Side-chain substitutions in a minibinder against a Mov34/MPN/PAD-1 family protein

The target is a Mov34/MPN/PAD-1 family protein from Hyphomicrobiales.

Target sequence: MTAISIDPNIWSIVSRHLLQTRSEKEQAAFLFGQYEADLSTIQVIDHQLMTDRDFASQSGDYLELQDTTRAHLIKRAHMQRACLIEVHSHPGSHRAAFSTFDFLGLQETVPHMQWRLRGQPYVAIVVAGNTFDALVWTVAARHPTALHAINAGERALSPTNLSVERWKGIKNDSF

Starting binder sequence: SYLRRLREYLGEEKGKEIMKLAKKAVEKFADDIEKQQEVIDVVRELAKKGDFEAIKKYLKSLL

In silico complex, binder last:
């Protein structure tokens, strides 16, 4: 089972960026993680908050990064020998769950990230209100597993776990 | 992505409108995965035909 360990001050900065904004639009951030010696905990070692210029599209229910931003994030992950952890918000919700359209986006994104960041897991997190949910793709995995916890210092935060079983039910055929 | 493909088939403005309606419909059926998949598939097939009005009527009938 995979857990994330993060400095509580960094988690607070990221959470505030995602959820305490004047915008009704979804926000995003990326965390950069490395496995600890136990190979089950990902230690967050760096972060990057996304701003308006990082998006090709942004609304209250949709995000798409600029290609240059995605390339930059991948380069940073390579330079740090890190995995990427994407985080986005659902500003109109009090309980975090990935939407079906989040799943369709991840079905395209994750294989690309696994190819670009070979040897690394990939993690997606959604936040809403005081909650989060998460999906973990271990190295080369086609299907995600649940994240066990986010450990922000001594606080262990549990996911909603509303999404991992729903992932298997959505098929994205060719357009 | 799904939205990008909708915009390619229907144009920017119509694609955004359909995406907004499709999200509402999928959210209405949040606990019915098979219905959500049906909505996604119907919208996809009609979008390939460029039939914006049919997509709009279908989605509004669900809401």
């Amino acid at each position: 089972m995979t857990a994330i360990s993060i400095d509580p001050n960094i988690w607070s900065i990221v959470s505030r960026h995602l959820l305490q904004t004047r915008s009704e639009k979804e926000q995003a951030a990326f965390l950069f993680g490395q496995y600890e010696a136990d190979l089950s905990t990902i230690q967050v070692i760096d972060h990057q908050l996304m701003t308006d210029r990082d998006f090709a599209s942004q609304s209250g229910d949709y995000l798409e990064l600029q290609d240059t931003t995605r390339a930059h994030l991948i380069k940073r992950a390579h330079m740090q020998r890190a995995c990427l952890i994407e985080v986005h918000s659902h500003p109109g919700s009090h309980r975090a769950a990935f939407s079906t359209f989040d799943f369709l986006g991840l079905q395209e994104t994750v294989p690309h990230m696994q190819w670009r960041l070979r040897g690394q897991p990939y993690v997606a997190i959604v936040v809403a209100g005081n909650t989060f949910d998460a999906l973990v793709w271990t190295v080369a995995a086609r299907h995600p597993t649940a994240l066990h916890a986010i450990n922000a210092g001594e606080r262990a935060l549990s996911p909603t776990n509303l999404s991992v079983e729903r992932w298997k039910g959505i098929k994205n055929d060719s357009f | 992505s799904y939205l990008r493909r909708l915009r390619e088939y229907l144009g920017e403005e119509k694609g955004k409108e359909i995406m907004k309606l499709a999200k509402k419909a999928v959210e209405k059926f949040a606990d019915d995965i098979e219905k959500q998949q049906e909505v996604i598939d119907v919208v996809r097939e009609l979008a390939k035909k460029g039939d914006f009005e049919a997509i709009k009527k279908y989605l509004k009938s669900l809401l």

All structures and changes in binding described here are computed, not measured.

1. The first variant is L6H/I33L. In the starting binder, Leu6 rests against the target's Phe175, and Ile33 against its Gly169 and Ile170. The predicted effect on affinity is detrimental. No reliable binding arrangement emerges, so the new contacts are unknown. Histidine's polarity or leucine's different branching could be responsible. The starting design remains the running best.

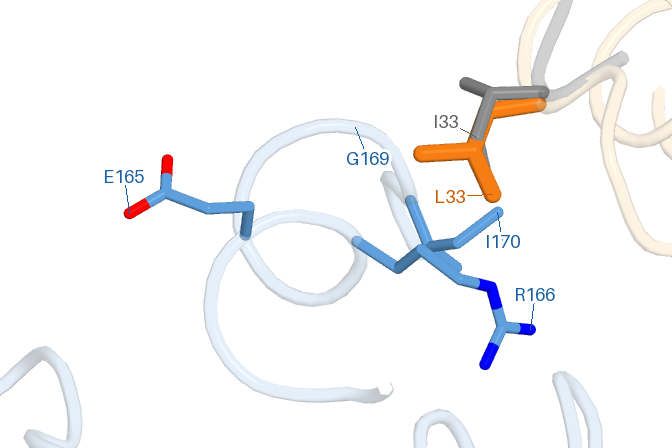
I33L overlaid on the earlier design's pose near target Arg166, Gly169 and Ile170, with the old side chain gray, the new one orange and target residues blue. In every panel, a dashed line is a polar contact in that particular model; only those that persist from model to model count as bonds in the text.

2. S1N/A22W replaces binder Ser1, which hydrogen-bonds through a backbone contact with target Glu108, and Ala22, which only grazes target Phe101. The pair makes predicted binding weaker and is set aside. The complex cannot be modelled with confidence. Tryptophan may be too large for the space around alanine, but the two substitutions are not separated here.

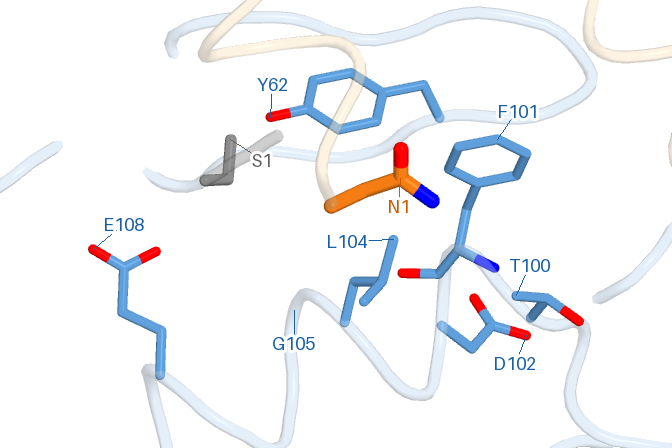
S1N overlaid on the earlier design's pose, with target Leu104, Gly105 and Glu108.

3. I40N/R44I alters the binder's third helix, where Ile40 touches target Leu104 and Arg44 lies along target Asp173 and Phe175. Relative to the running best, the variant is expected to be a poorer binder. Its placement is uncertain, and it is dropped. Asparagine plausibly suits a leucine neighbor badly, while isoleucine lacks arginine's reach and charge.

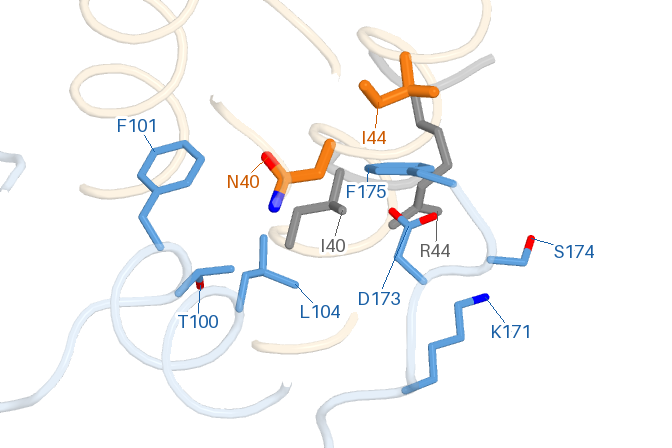
I40N/R44I with target Leu104, Asp173 and Phe175.

4. V26I enlarges a residue in the binder's second helix that contacts target Thr100 and Phe101. Essentially no effect on affinity is expected. Ile26 keeps Phe101 but leaves Thr100. Elsewhere, binder Ser1 settles against target Glu108, and binder Arg44 forms a salt bridge with target Asp173. The gains and loss seem to balance, and valine stays.

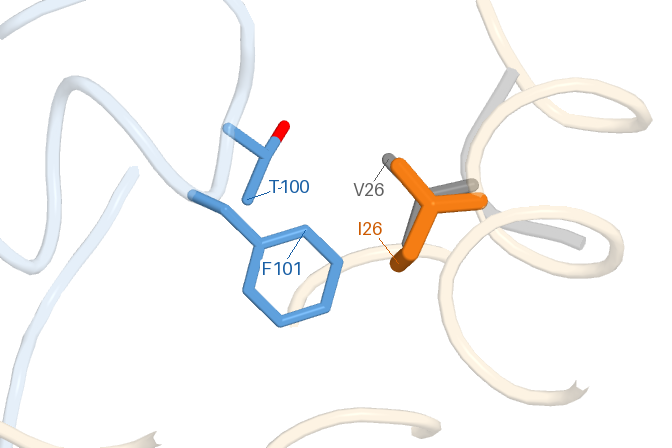
V26I with target Thr100 and Phe101.

5. S1E changes only the binder's first residue, the hydrogen-bonding partner of target Glu108. The substitution makes computed binding weaker. No dependable model of the complex results, but repulsion between neighboring glutamates is a reasonable inference. Serine is retained.

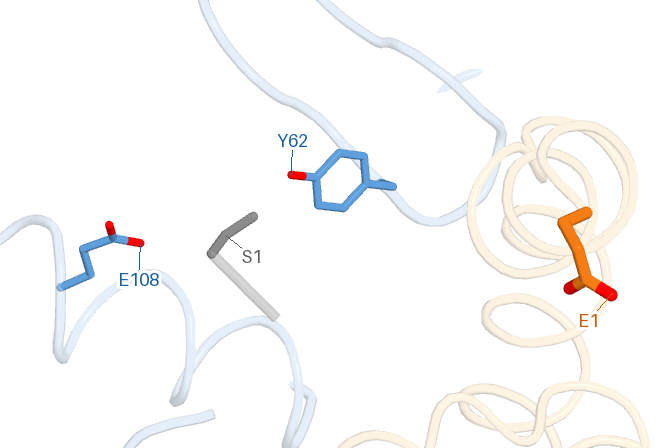
S1E overlaid on the earlier design's pose, with target Tyr62 and Glu108.

6. A47S/K48E replaces neighbors in the binder's third helix that both touch Phe175, the target's last residue. The variant is predicted to bind less well than the running best and is discarded. Its contacts are unresolved. Serine is more polar than alanine, and glutamate brings negative charge toward the target's acidic tail, so either might contribute.

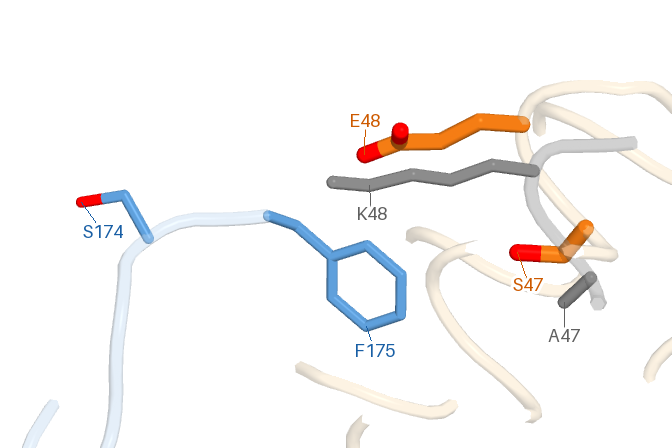
A47S/K48E with target Ser174 and Phe175.

7. In L3F/M19R, the residues replaced are binder Leu3, which meets target Tyr62, and Met19, which meets target Phe101. The predicted effect on affinity is beneficial. Phe3 now spans both aromatic rings, while Arg19 lies against Tyr62. Phenylalanine probably fills this aromatic patch more fully, and arginine's flat, charged end is a good partner for tyrosine, although neither can be credited alone. This variant becomes the running best.

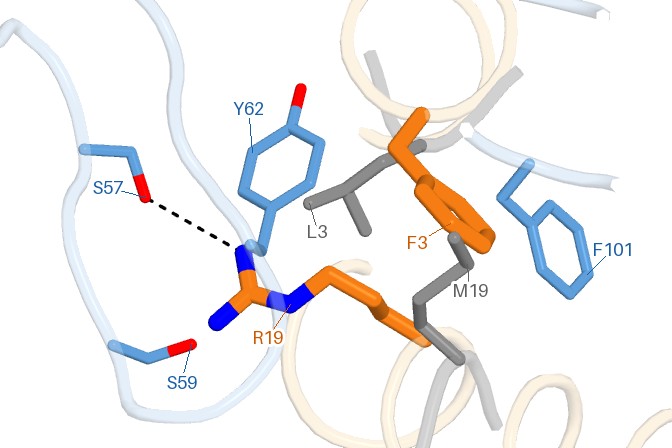
L3F/M19R with target Tyr62 and Phe101.

8. A22W now appears by itself, replacing the binder alanine at the edge of target Phe101. It makes predicted binding weaker and is not kept. With no trustworthy complex to inspect, crowding by the bulky indole ring is the likely explanation. Tryptophan could therefore account for the result of variant 2, though that does not show S1N to be harmless.

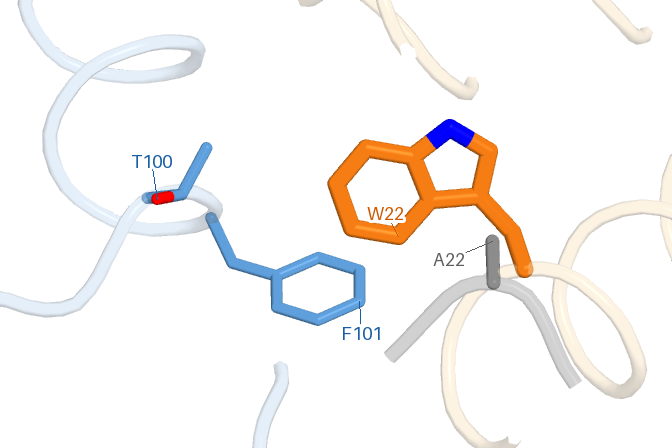
A22W with target Thr100 and Phe101.

9. R5K/Q36E changes binder Arg5, which lies against target Phe175, and Gln36, which hydrogen-bonds to target Thr100. In the prediction, the variant binds about as well as the running best. Lys5 and Glu36 preserve those contacts, Glu36 adds a salt bridge to target Arg166, and binder Ala47 touches Phe175. However, binder Arg4 loses its salt bridge to target Asp67, perhaps offsetting the gains. Neither substitution is carried forward.

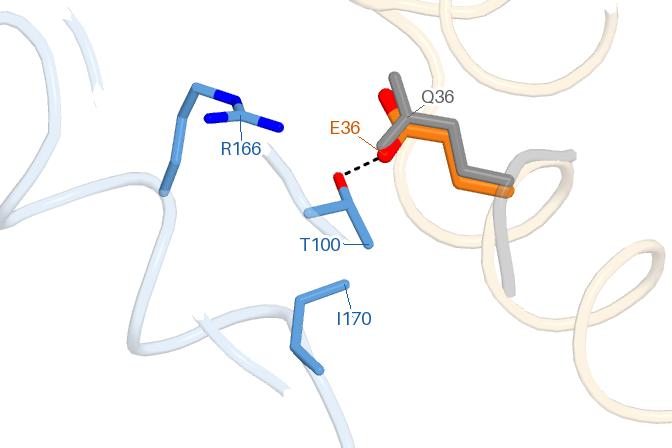
Q36E with target Thr100, Arg166 and Ile170.

10. R4Y/R7H replaces arginines in the binder's first helix. Arg4 forms salt bridges with target Glu64 and Asp67, and Arg7 also pairs with Glu64. The expected effect on affinity is strongly detrimental. No convincing complex is obtained. Tyrosine is neutral and histidine mostly so, which suggests that this acidic patch needs positive partners. Both arginines stay.

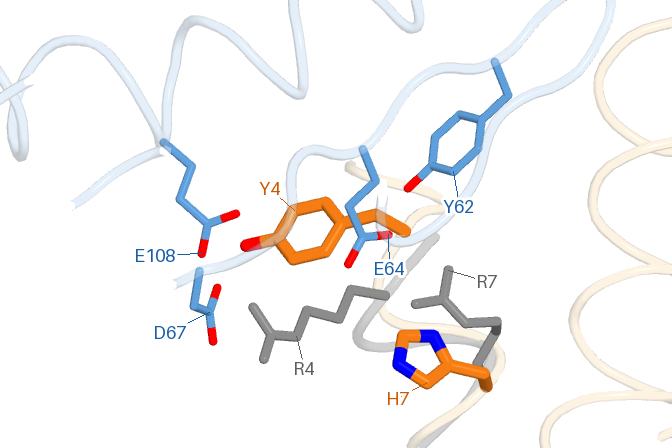
R4Y/R7H overlaid on the earlier design's pose, with target Glu64 and Asp67.

11. A22R/R44Y alters binder Ala22, at the fringe of target Phe101, and Arg44, which contacts target Asp173 and Phe175 and hydrogen-bonds to the backbone of Ser174. The pair makes modelled binding weaker and is rejected. The binder adopts a different position, with Arg22 just brushing target Trp115 and Tyr44 just brushing target Asp67. These slight contacts apparently do not replace the original ones.

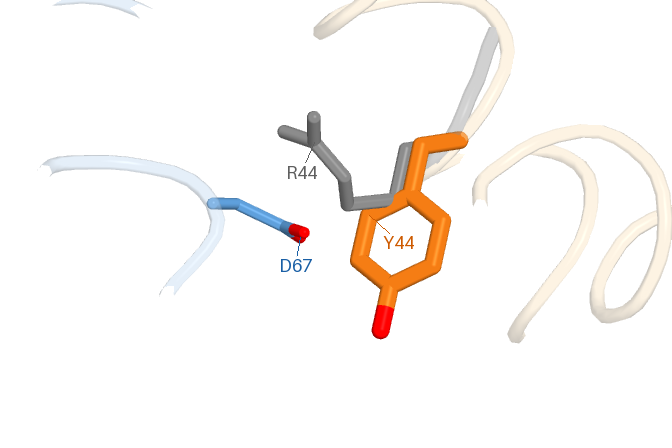
R44Y with target Asp67, the old binder being overlaid on the new pose.

12. R5K/I33K replaces binder Arg5, beside target Phe175, and Ile33, which sits against target Gly169 and Ile170. Relative to the running best, this is predicted to be a much poorer binder. Its position is undetermined, and it is dropped. Since R5K was tolerated in variant 9, suspicion falls on Lys33, which would put a charge on a nonpolar surface near target Arg166.

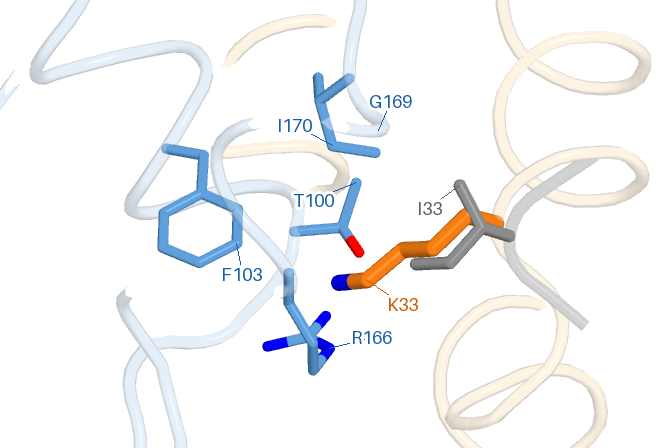
I33K overlaid on the earlier design's pose, with target Arg166, Gly169 and Ile170.

13. L6K substitutes the binder leucine that touches target Phe175. The computed effect on affinity is severely detrimental, and leucine stays. There is no reliable complex to explain so large a change. Both this variant and variant 1 make position 6 more polar, so leucine may be needed for hydrophobic contact, possibly among the binder's own helices as well.

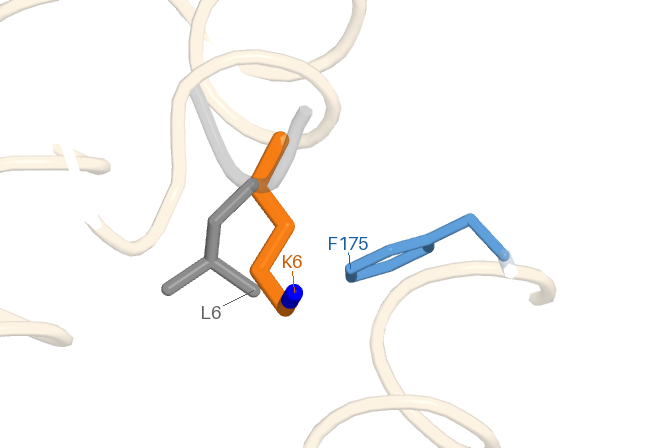
L6K overlaid on the earlier design's pose, with target Phe175.

14. R4Y/Q37E changes binder Arg4, the partner of target Glu64 and Asp67, and Gln37, which hydrogen-bonds to the backbone of target Lys171. The pair makes predicted binding far weaker and is discarded. Its contacts cannot be assigned. The recurrence of R4Y from variant 10 points toward the lost salt bridges, though Glu37 may also contribute.

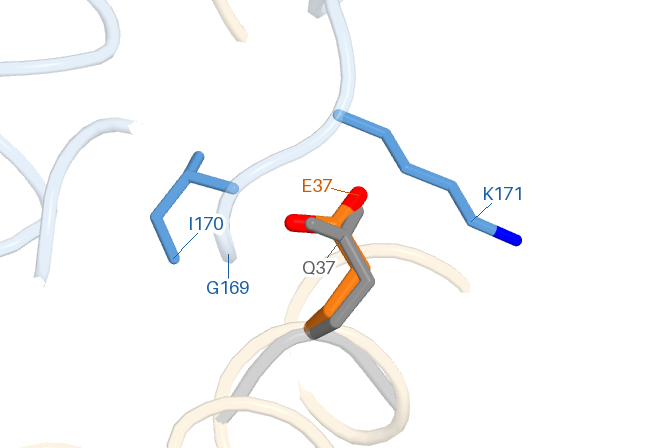
Q37E overlaid on the earlier design's pose, with target Gly169, Ile170 and Lys171.

15. I40L exchanges binder Ile40, now touching target Phe101 and Leu104, for its isomer. The variant is expected to be a poorer binder than the running best and yields no secure model of the complex. Because size and hydrophobicity hardly change, isoleucine's shape probably matters, in keeping with variant 3. Ile40 is retained.

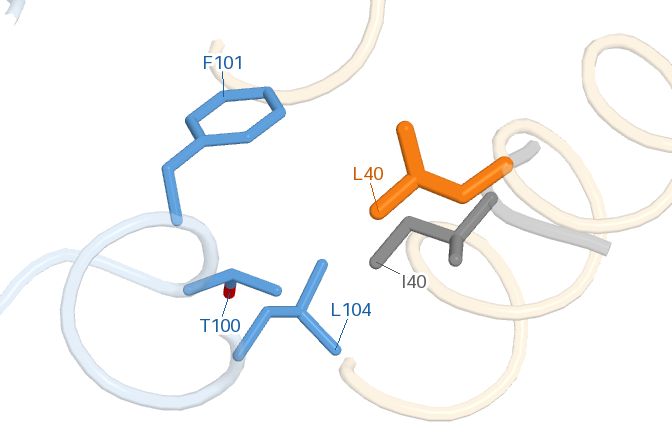
I40L with target Thr100, Phe101 and Leu104.

16. F3W/R7E replaces binder Phe3, which spans target Tyr62 and Phe101, and Arg7, which pairs with target Glu64. The predicted effect on affinity is strongly detrimental, and the running best stands. The binder cannot be placed reliably. Glu7 would turn attraction into repulsion, and Trp3 might overfill the aromatic patch, but their shares are unknown.

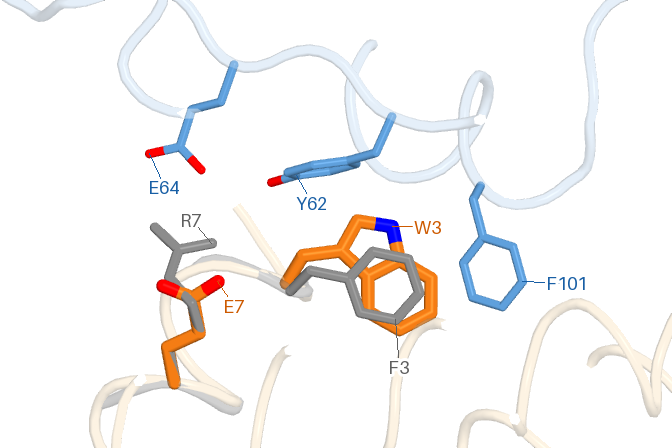
F3W/R7E overlaid on the earlier design's pose, with target Tyr62, Glu64 and Phe101.

17. Q37F replaces the binder glutamine that hydrogen-bonds to the backbone of target Lys171. It makes predicted binding stronger. Phe37 nestles among target Thr100, Gln107 and Ile170, while binder Ile33 gains contact with target Phe103 and binder Gln36 fits closer to Thr100. Binder Tyr2, Arg5 and Tyr9 all lose contact with target Phe175. Burying the ring seems to outweigh both those losses and the hydrogen bond. This variant becomes the running best.

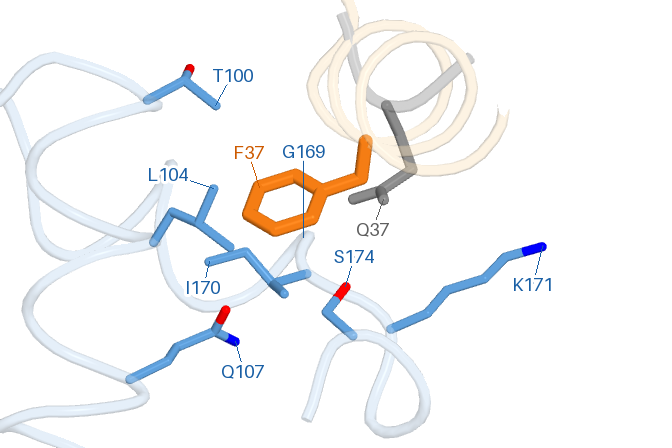
Q37F with target Thr100, Gln107, Ile170 and Lys171.

18. F37H changes the binder ring that lies among target Thr100, Gln107 and Ile170. Relative to the running best, the variant is modelled as a poorer binder. His37 touches target Ile170 and Lys171 and hydrogen-bonds to Asp173 and the Lys171 backbone, but leaves Thr100 and Gln107. The binder's first helix regains target Phe175, while binder Ile33 loses target Phe103 and Gly169, and Gln36 loosens against Thr100. Nonpolar filling again appears more valuable here than hydrogen bonding, and Phe37 stays.

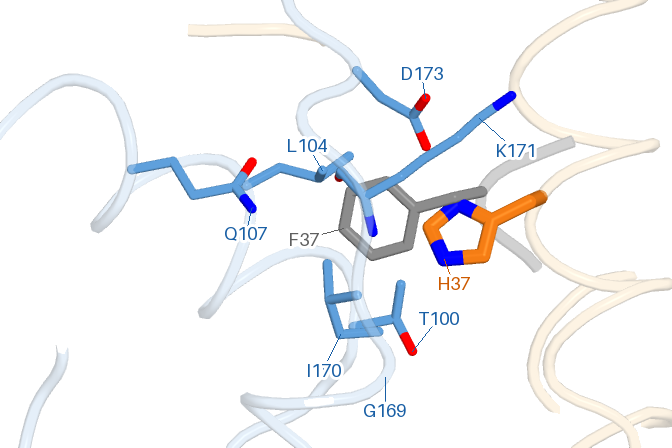
F37H with target Thr100, Gln107, Ile170, Lys171 and Asp173.

19. A22L/K23R alters binder Ala22, which scarcely reaches target Phe101, and Lys23, which touches target Phe101 and Asp61 and hydrogen-bonds to the Asp61 backbone. The expected effect on affinity is beneficial. Leu22 rests against Phe101, and Arg23 still touches both target residues, now forming a salt bridge with Asp61. Binder Phe37 gains target Leu104, while binder Tyr2, Val26 and Ile40 lose Phe101. Leucine may fit where the longer tryptophan and arginine did not, but the gain belongs to the pair. Both substitutions are kept.

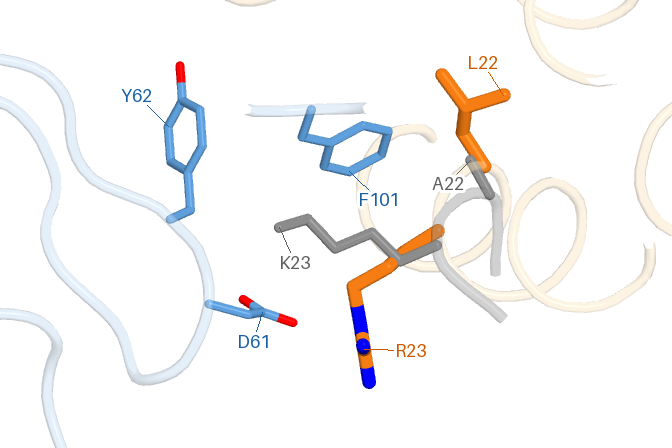
A22L/K23R with target Asp61, Tyr62 and Phe101.

Variant 19 is the best design overall, carrying L3F/M19R/A22L/K23R/Q37F. It is predicted to bind far better than the starting design, and its interface is modelled with confidence.

Final binder sequence: SYFRRLREYLGEEKGKEIRKLLRKAVEKFADDIEKQFEVIDVVRELAKKGDFEAIKKYLKSLL

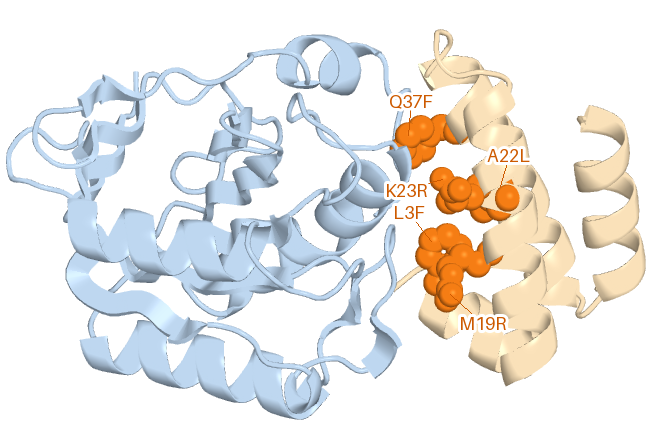
The final complex, with the target pale blue, the binder pale orange and side chains that differ from the start shown as orange spheres.

Against this target, the predictions favor well-fitted hydrophobic side chains flanked by positive charges. Around target Tyr62, Phe101 and Leu104, they favor binder Phe3, Leu22 and Ile40, with Arg19 against the tyrosine. On the adjoining surface, formed by target Thr100, Phe103, Gln107, Gly169 and Ile170, they favor Phe37 and Ile33, with Gln36 hydrogen-bonding to Thr100. The target's acidic residues are best met by arginines: binder Arg4 and Arg7 for Glu64, Arg4 also for Asp67, Arg23 for Asp61 and Arg5 for Glu108. Several of these preferences rest on paired substitutions. Contact with target Phe175 appears dispensable, although binder Leu6 is best left in place.

The predictions disfavor removing the positive charges at binder positions 4 and 7, or placing glutamate at position 1, lysine at 6 or 33, tryptophan at 22 or leucine at 40. At position 37, they prefer a nonpolar ring to side chains that offer hydrogen bonds.